# Fitting an antibody to an HMA domain

How does an antibody grip a surface where charged and polar side chains stand among small glycines and alanines? The polar groups need partners to replace the water they lose on burial, while the small residues offer little to hold unless the fit is close. This is the problem posed by a site of helices and loops on our target, an HMA domain-containing protein.

Target sequence: MDGHGNTHRTGARPMSTTVFAVDGMSCGHCEKTVSAGLAVLPGVTAVTADAKAGRVTVTGDVDEAGVRAAVDEAGFVLTGRV

Starting antibody Fv: VH: QVQLQESGPGLVKPSETLSLTCTVSGFTISLNALHWVRQAPGKGLEWLGVIFSLDVTDYNTPFTSRLTISVDTSKNQFSLKLSSVTAADTAVYYCARFYRGALAHWGQGTLVTVSS VL: EIVLTQSPDFQSVTPKEKVTITCRASQSIGKDLHWYQQKPDQSPKLLIKHASTLESGIPSRFSGSGSGTDFTLTINSLEAEDAATYYCQQHYNDDATFGQGTKLEIK

In silico complex, binder last:
């Protein structure tokens, strides 16, 4: 029953990798736009965007609402978690 | 409302550095890919380069040794510097925003003439 | 570097006719091909993205098709205001490139 919402930073190391489904990426510039935008978010340590798969992999202590907002700002749509 | 506006000197001497600024509004500059495109008089569009965030850039190959694109988030501006210009660099310069996979928003353009 | 080659360079057209412009990529770019319209002394305007998706606010007489290396912009029933130069563009890899342009003039 504990641990709802955004996770606390636990300290030593990034603990999780999250894969998001993202619609609208069609090109290398799309991948770089999304990955560069997400990389500046608090708690993010790594990002890989794959336009062919329609997926973005984020490593770190992430706020999904923050990820969605950054994806929307870049012009794409976060459709869910894989 | 998304807007982009180029500004800078209209005349630059050969061998000097062409310096332009694009002032933006209606979006977060550090979360957007921002492009420079130019058009010599009577010619087609030529892509110069892009900045994806604060310092991640790609430049068109002929310009890699002369071109710098940078961002100033405090002023909502991104900039172009093109060194060692010649008459061949005379063009209208556009800034543009990459949005949903294409260059959706453009500035009005500014003419820069390289002449003695 | 991906080179985009448009055809024709220039076309004199009559209002209400169908106009077809082509763009060929030097390698496959999937559907990463976008079309822009530029009128004299104006900035380029996005018409079609991802080969066939019409941008909001663009008249339905404009359409696009193709994938891979061969792409087409069609103006179905040309209007006088469509006299302009048209450019294709891609950003499939790290570089972006434009085609050389196709100028349409009214006869």

Every gain, loss and tie described here is a computational estimate, and the structures too are modelled rather than measured. Binder residues carry their chain name, VH or VL, and residues without one belong to the target. Numbering runs sequentially along each chain and follows no antibody scheme. Each candidate is made from the best design so far, called the baseline, and compared with it.

## Around target H29 and K32

After the VH F52E mutation, does predicted binding go down? Yes, it falls steeply. VH F52, in CDR-H2, rests its ring against target H29 and K32. With glutamate there, the complex cannot be modelled reliably, so the new contacts are unknown. A negative charge near a lysine looks attractive, but it apparently cannot replace the ring.

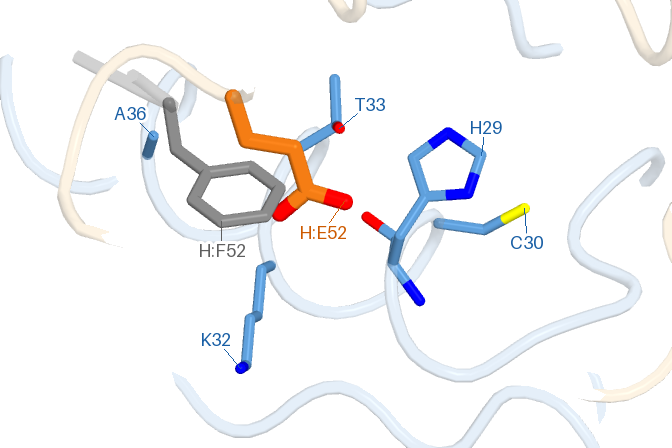
VH F52E beside target H29, K32, T33 and A36, with the old side chain in gray, the new one in orange and target residues in blue. Here and below, any dashes link polar atoms that lie close in one sampled model; the text goes by what most predictions agree on, which may be fewer bonds.

Would VH F52L be expected to bind more weakly than the baseline, or more strongly? Much more weakly, most likely. Leucine keeps the position hydrophobic, yet no dependable binding arrangement emerges. This suggests that H29 and K32 favor a broad, flat face over a branched aliphatic group.

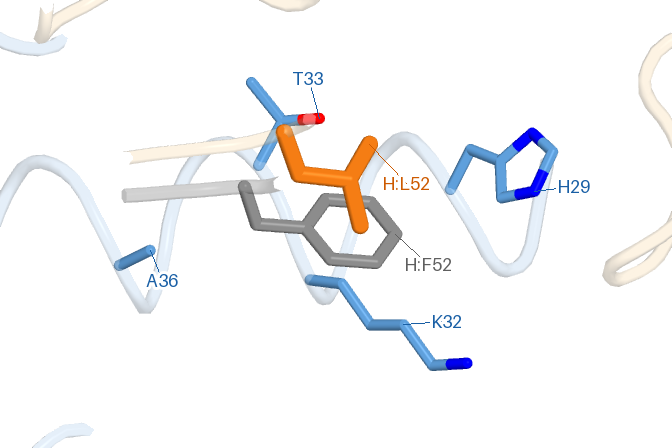
VH F52L beside target H29, K32, T33 and A36.

Where does VH D58W land relative to the baseline? Below it, by prediction. VH D58, also in CDR-H2, forms a salt bridge with target K32. Tryptophan removes the charge and adds bulk, and either could be to blame, since the resulting model is too uncertain to read.

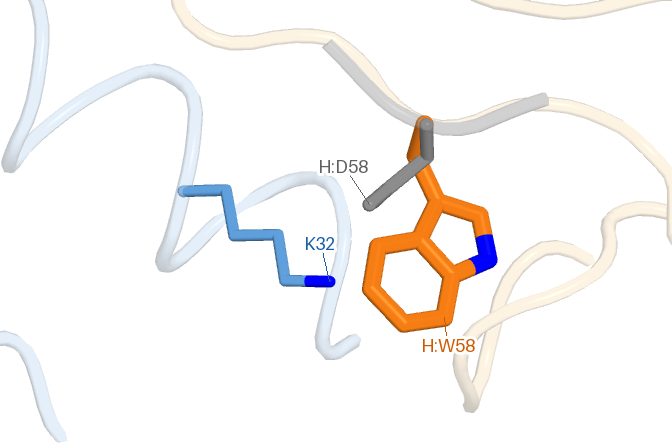
VH D58W beside target K32.

Suppose VH F52I and VL N93P go in together: what happens to binding? It is predicted to decrease. Isoleucine removes the ring that meets H29 and K32. Proline constrains CDR-L3 where the backbone of VL N93 hydrogen-bonds to H29. The candidate has no trustworthy placement on the target, and the loss cannot be assigned to either mutation alone.

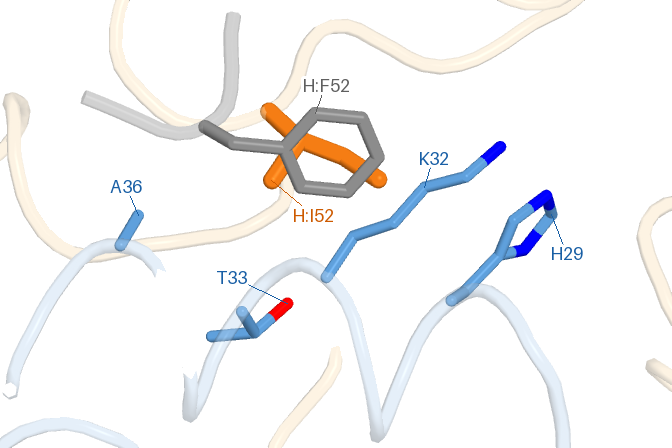
VH F52I beside target H29, K32, T33 and A36.

True or false: VH F52Y is predicted to outperform the baseline. True, and it becomes the new baseline. Tyrosine preserves the packing against H29 and K32 and adds a hydrogen bond to H29. The backbone of VL D95 also gains a hydrogen bond to that histidine. The likely advantage is a polar partner for H29 supplied without giving up the ring.

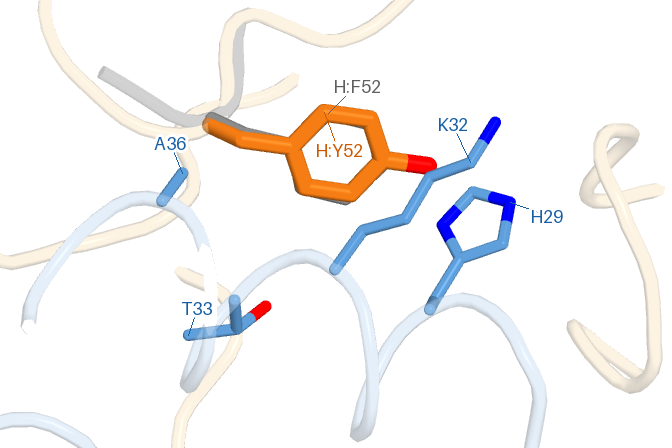
VH F52Y beside target H29, K32, T33 and A36.

## CDR-H1 and the helix bearing target E73

Does VH I29P retain less predicted affinity than the baseline? No, it holds more, and the proline is carried forward. Neither residue makes a lasting contact with the target, but nearby VH L31 now reaches target A70. Proline restricts the backbone, so it may favor a useful shape of CDR-H1.

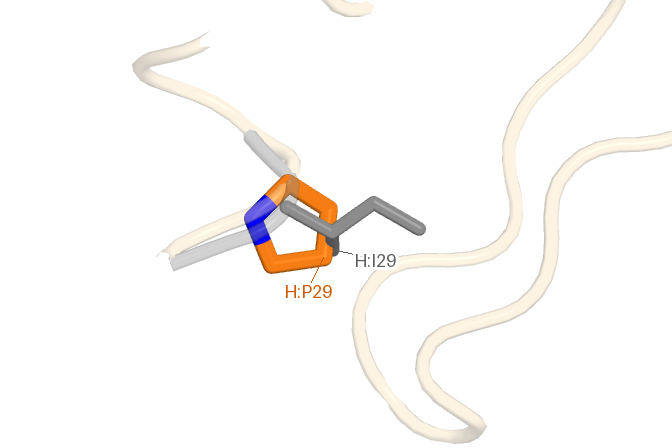
VH I29P, with no target residue near enough to be drawn.

After VH T28L, does computed binding go down? No, it stays about level, and the baseline keeps threonine. VH T28 lies against target E73 and hydrogen-bonds to it through both backbone and side chain. Leucine keeps all but the side-chain bond. Elsewhere, VH R97 loses its bond to the E73 backbone and VH F98 loses contact with T33. The contacts do not explain why these losses cost so little.

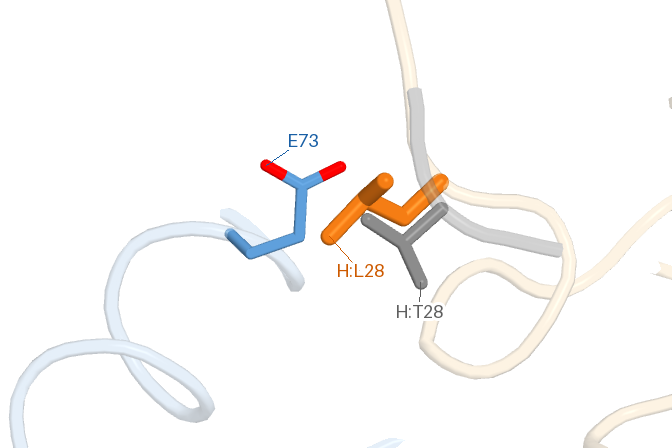
VH T28L beside target E73.

## The target stretch from S26 to K32

Would VL D32N be expected to bind more weakly than the baseline, or more strongly? More weakly, most likely. VL D32, in CDR-L1, only grazes target S26 and C27, whereas asparagine hydrogen-bonds to both the backbone and side chain of S26. VH R100 also gains a bond to the G75 backbone. However, VH F98 comes away from T33 and VL H91 from C27, so lost packing may outweigh the new bonds.

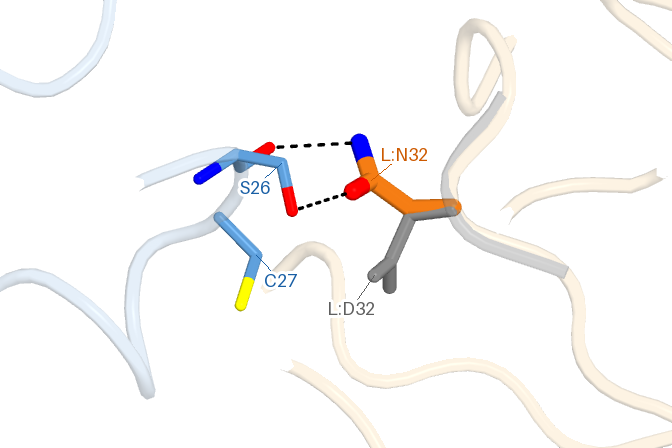
VL D32N beside target S26 and C27.

Where does VH Y52Q land relative to the baseline? Far below it, in the prediction. VH Y52 both hydrogen-bonds to H29 and presses against H29 and K32, while glutamine yields no credible model of the complex. An amide can form hydrogen bonds too, so the missing ingredient again appears to be the aromatic ring.

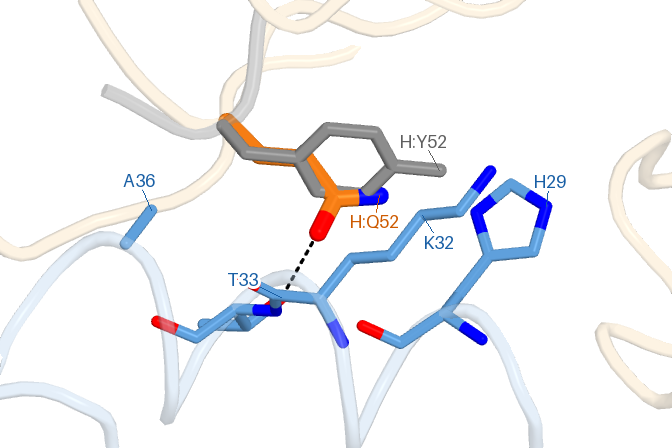
VH Y52Q beside target H29, K32, T33 and A36.

## CDR-H1 against the target helices

Suppose VH L31G and VL D95E are introduced together: what happens to binding? Predicted binding decreases. VH L31 spans target G37, A70 and E73, whereas glycine merely skims the helices. VH T28, VH S53 and VH L54 also lose their packing against E73, A36 and V40, respectively. In CDR-L3, the backbone bond from VL D95 to H29 gives way to a faint contact. Both regions appear to loosen, and their shares of the loss cannot be separated.

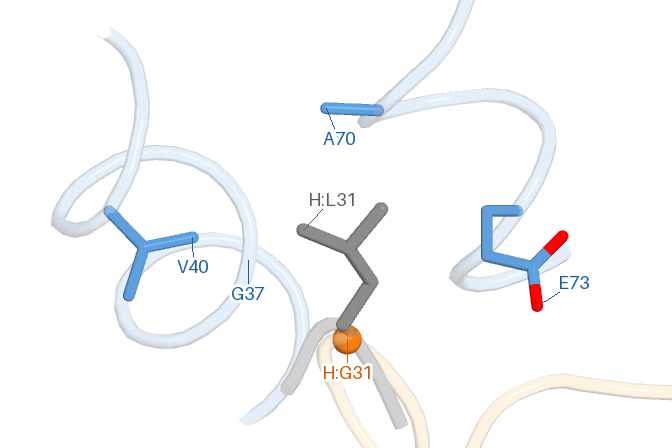
VH L31G beside target G37, V40, A70 and E73.

True or false: VH F27N is predicted to outperform the baseline. False, it underperforms by a wide margin. VH F27 hardly reaches target E73, and asparagine makes no stable contact. Yet its neighbor VH T28 loses its hydrogen bonds and packing with E73. The phenylalanine probably supports the loop, which would make it important despite its marginal contact.

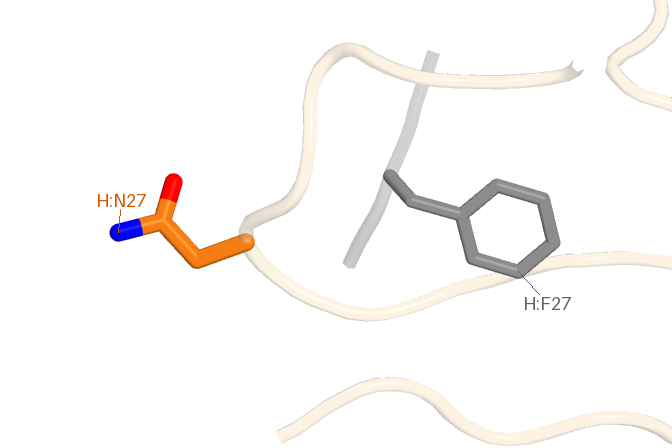
VH F27N, with the old binder laid onto the new pose and no target residue near enough to be drawn.

Does VH T28I retain less predicted affinity than the baseline? No, it holds more and becomes the baseline. Like leucine, isoleucine gives up the side-chain hydrogen bond to E73 while keeping the backbone bond and packing. Unlike leucine, it costs no contacts elsewhere. Isoleucine branches at the beta carbon, as threonine does, so it may preserve the local shape while adding nonpolar surface.

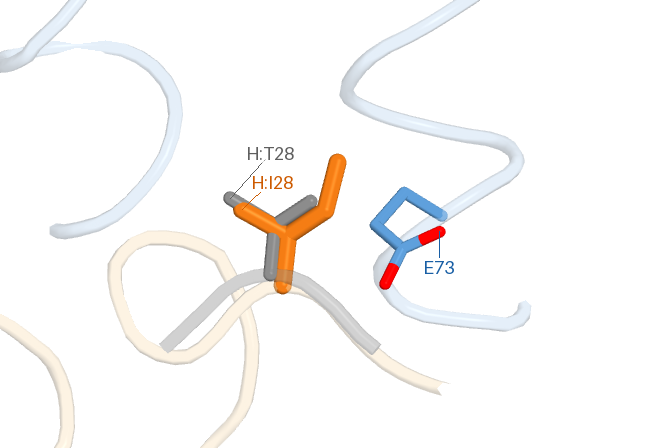
VH T28I beside target E73.

## CDR-H3 and its neighboring loops

After VH Y99F, does predicted binding go down? No, it stays level, and tyrosine remains in the baseline. Either ring at this CDR-H3 position lies against target A74 and G75. Such small residues let a ring approach closely, and the hydroxyl seems to add little.

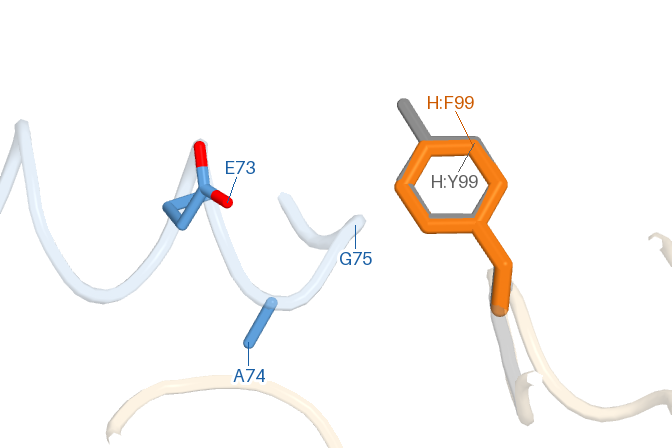
VH Y99F beside target D72, E73, A74 and G75.

Would VH R100S with VL Y92W be expected to bind more weakly than the baseline, or more strongly? More strongly, most likely, and both mutations are carried forward. VH R100 rests against target G75. Serine keeps that contact, hydrogen-bonds to the G75 backbone, and pairs its own backbone with that of A74. Target E73 also gains a salt bridge with VH R97 and packing from VH Y99. In CDR-L3, VL W92 keeps the tyrosine's main-chain bond to G28. A smaller residue may let CDR-H3 settle closer, but neither mutation is tested alone, so the credit belongs to the pair.

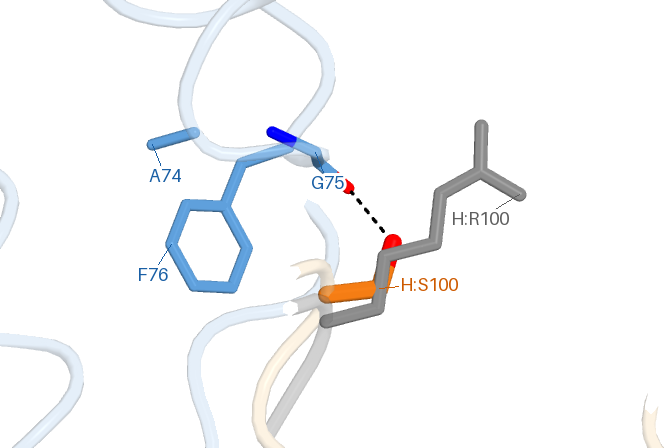
VH R100S beside target A74, G75 and F76.

Where does VH F98Y land relative to the baseline? It is computed to fall below it. VH F98 nestles among target H29, C30 and T33. Tyrosine keeps these contacts and adds a hydrogen bond to the C30 backbone, so the contacts alone do not explain the loss. Stripping water from the hydroxyl may cost more than the bond returns.

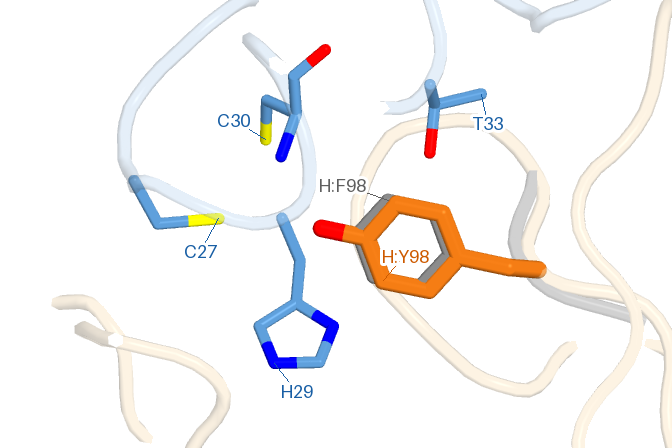
VH F98Y beside target C27, H29, C30 and T33.

Suppose VH D55T accompanies VH Y99F: what happens to binding? It is predicted to stay put, and the baseline is unchanged. Neither aspartate nor threonine at VH 55, in CDR-H2, engages the target consistently. VH F99 covers E73, A74 and G75 just as tyrosine does, which fits the tie.

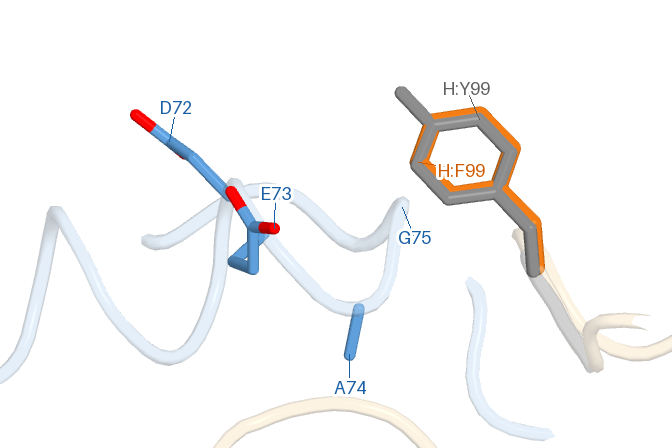
VH Y99F beside target D72, E73, A74 and G75.

True or false: VH Y99F with VL H91L is predicted to outperform the baseline. False, the two roughly tie, and neither mutation is kept. The ring at VH 99 retains its contacts. In CDR-L3, VL H91 touches both C27 and H29, but leucine reaches only H29. VL D94 also loses its backbone bond to H29 and its salt bridge with K32. Why these losses carry no clear penalty is not evident from the contacts.

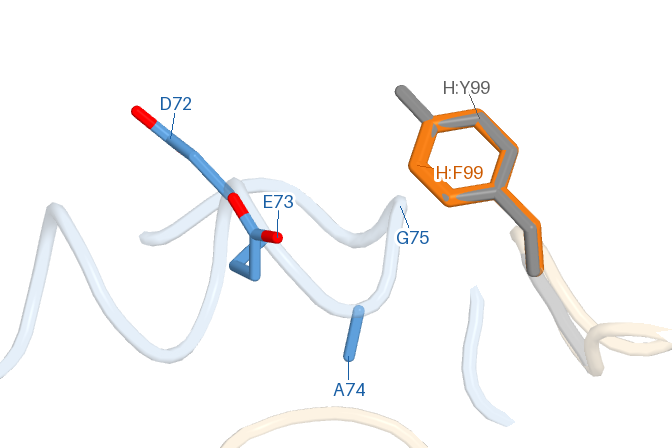
VH Y99F with target D72, E73, A74 and G75 alongside.

Does VH Y99F alone retain less predicted affinity than the present baseline? No, it retains about the same, so tyrosine stays. Both rings lie across E73, A74 and G75. The hydroxyl appears as dispensable beside VH S100 as it does beside VH R100.

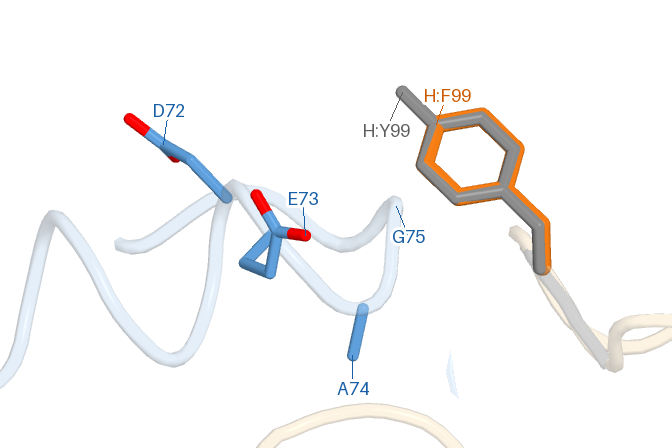
VH Y99F next to target D72, E73, A74 and G75.

## The whole interface

The best design overall carries VH T28I, VH I29P, VH F52Y, VH R100S and VL Y92W. It is predicted to bind far better than the starting antibody, and its interface is modelled with confidence.

Final sequence: VH: QVQLQESGPGLVKPSETLSLTCTVSGFIPSLNALHWVRQAPGKGLEWLGVIYSLDVTDYNTPFTSRLTISVDTSKNQFSLKLSSVTAADTAVYYCARFYSGALAHWGQGTLVTVSS VL: EIVLTQSPDFQSVTPKEKVTITCRASQSIGKDLHWYQQKPDQSPKLLIKHASTLESGIPSRFSGSGSGTDFTLTINSLEAEDAATYYCQQHWNDDATFGQGTKLEIK

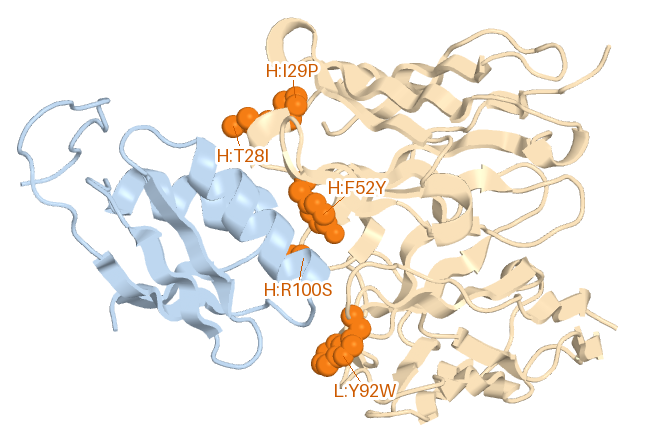
The whole final complex, with the target in pale blue, the binder in pale orange and side chains that differ from the start as orange spheres.

Around target H29 and K32, the predictions favor aromatic packing with polar support. VH 52 does best as tyrosine, while VH 98 prefers phenylalanine. Aspartate at VH 58 supplies a countercharge for K32, and the CDR-L3 backbone hydrogen-bonds to G28 and H29.

Around target E73, they favor a well-supported CDR-H1, with phenylalanine at VH 27, isoleucine at VH 28 and proline at VH 29. VH L31 spans the helices, and VH N32 and VH R97, neither of them varied, give E73 polar partners. Over A74 and G75, either tyrosine or phenylalanine serves at VH 99. Serine at VH 100 is favored in combination with tryptophan at VL 92.

The predictions argue against removing the rings at VH 27 and VH 52, or trading the acid at VH 58 for tryptophan. Glycine at VH 31 and proline at VL 93 are suspect, though each is seen only in a pair. An extra hydrogen bond is not reason enough for a mutation: VL D32N and VH F98Y both add such bonds and lower predicted binding. This target appears to reward a new polar contact where it suits the local environment and leaves the surrounding packing intact.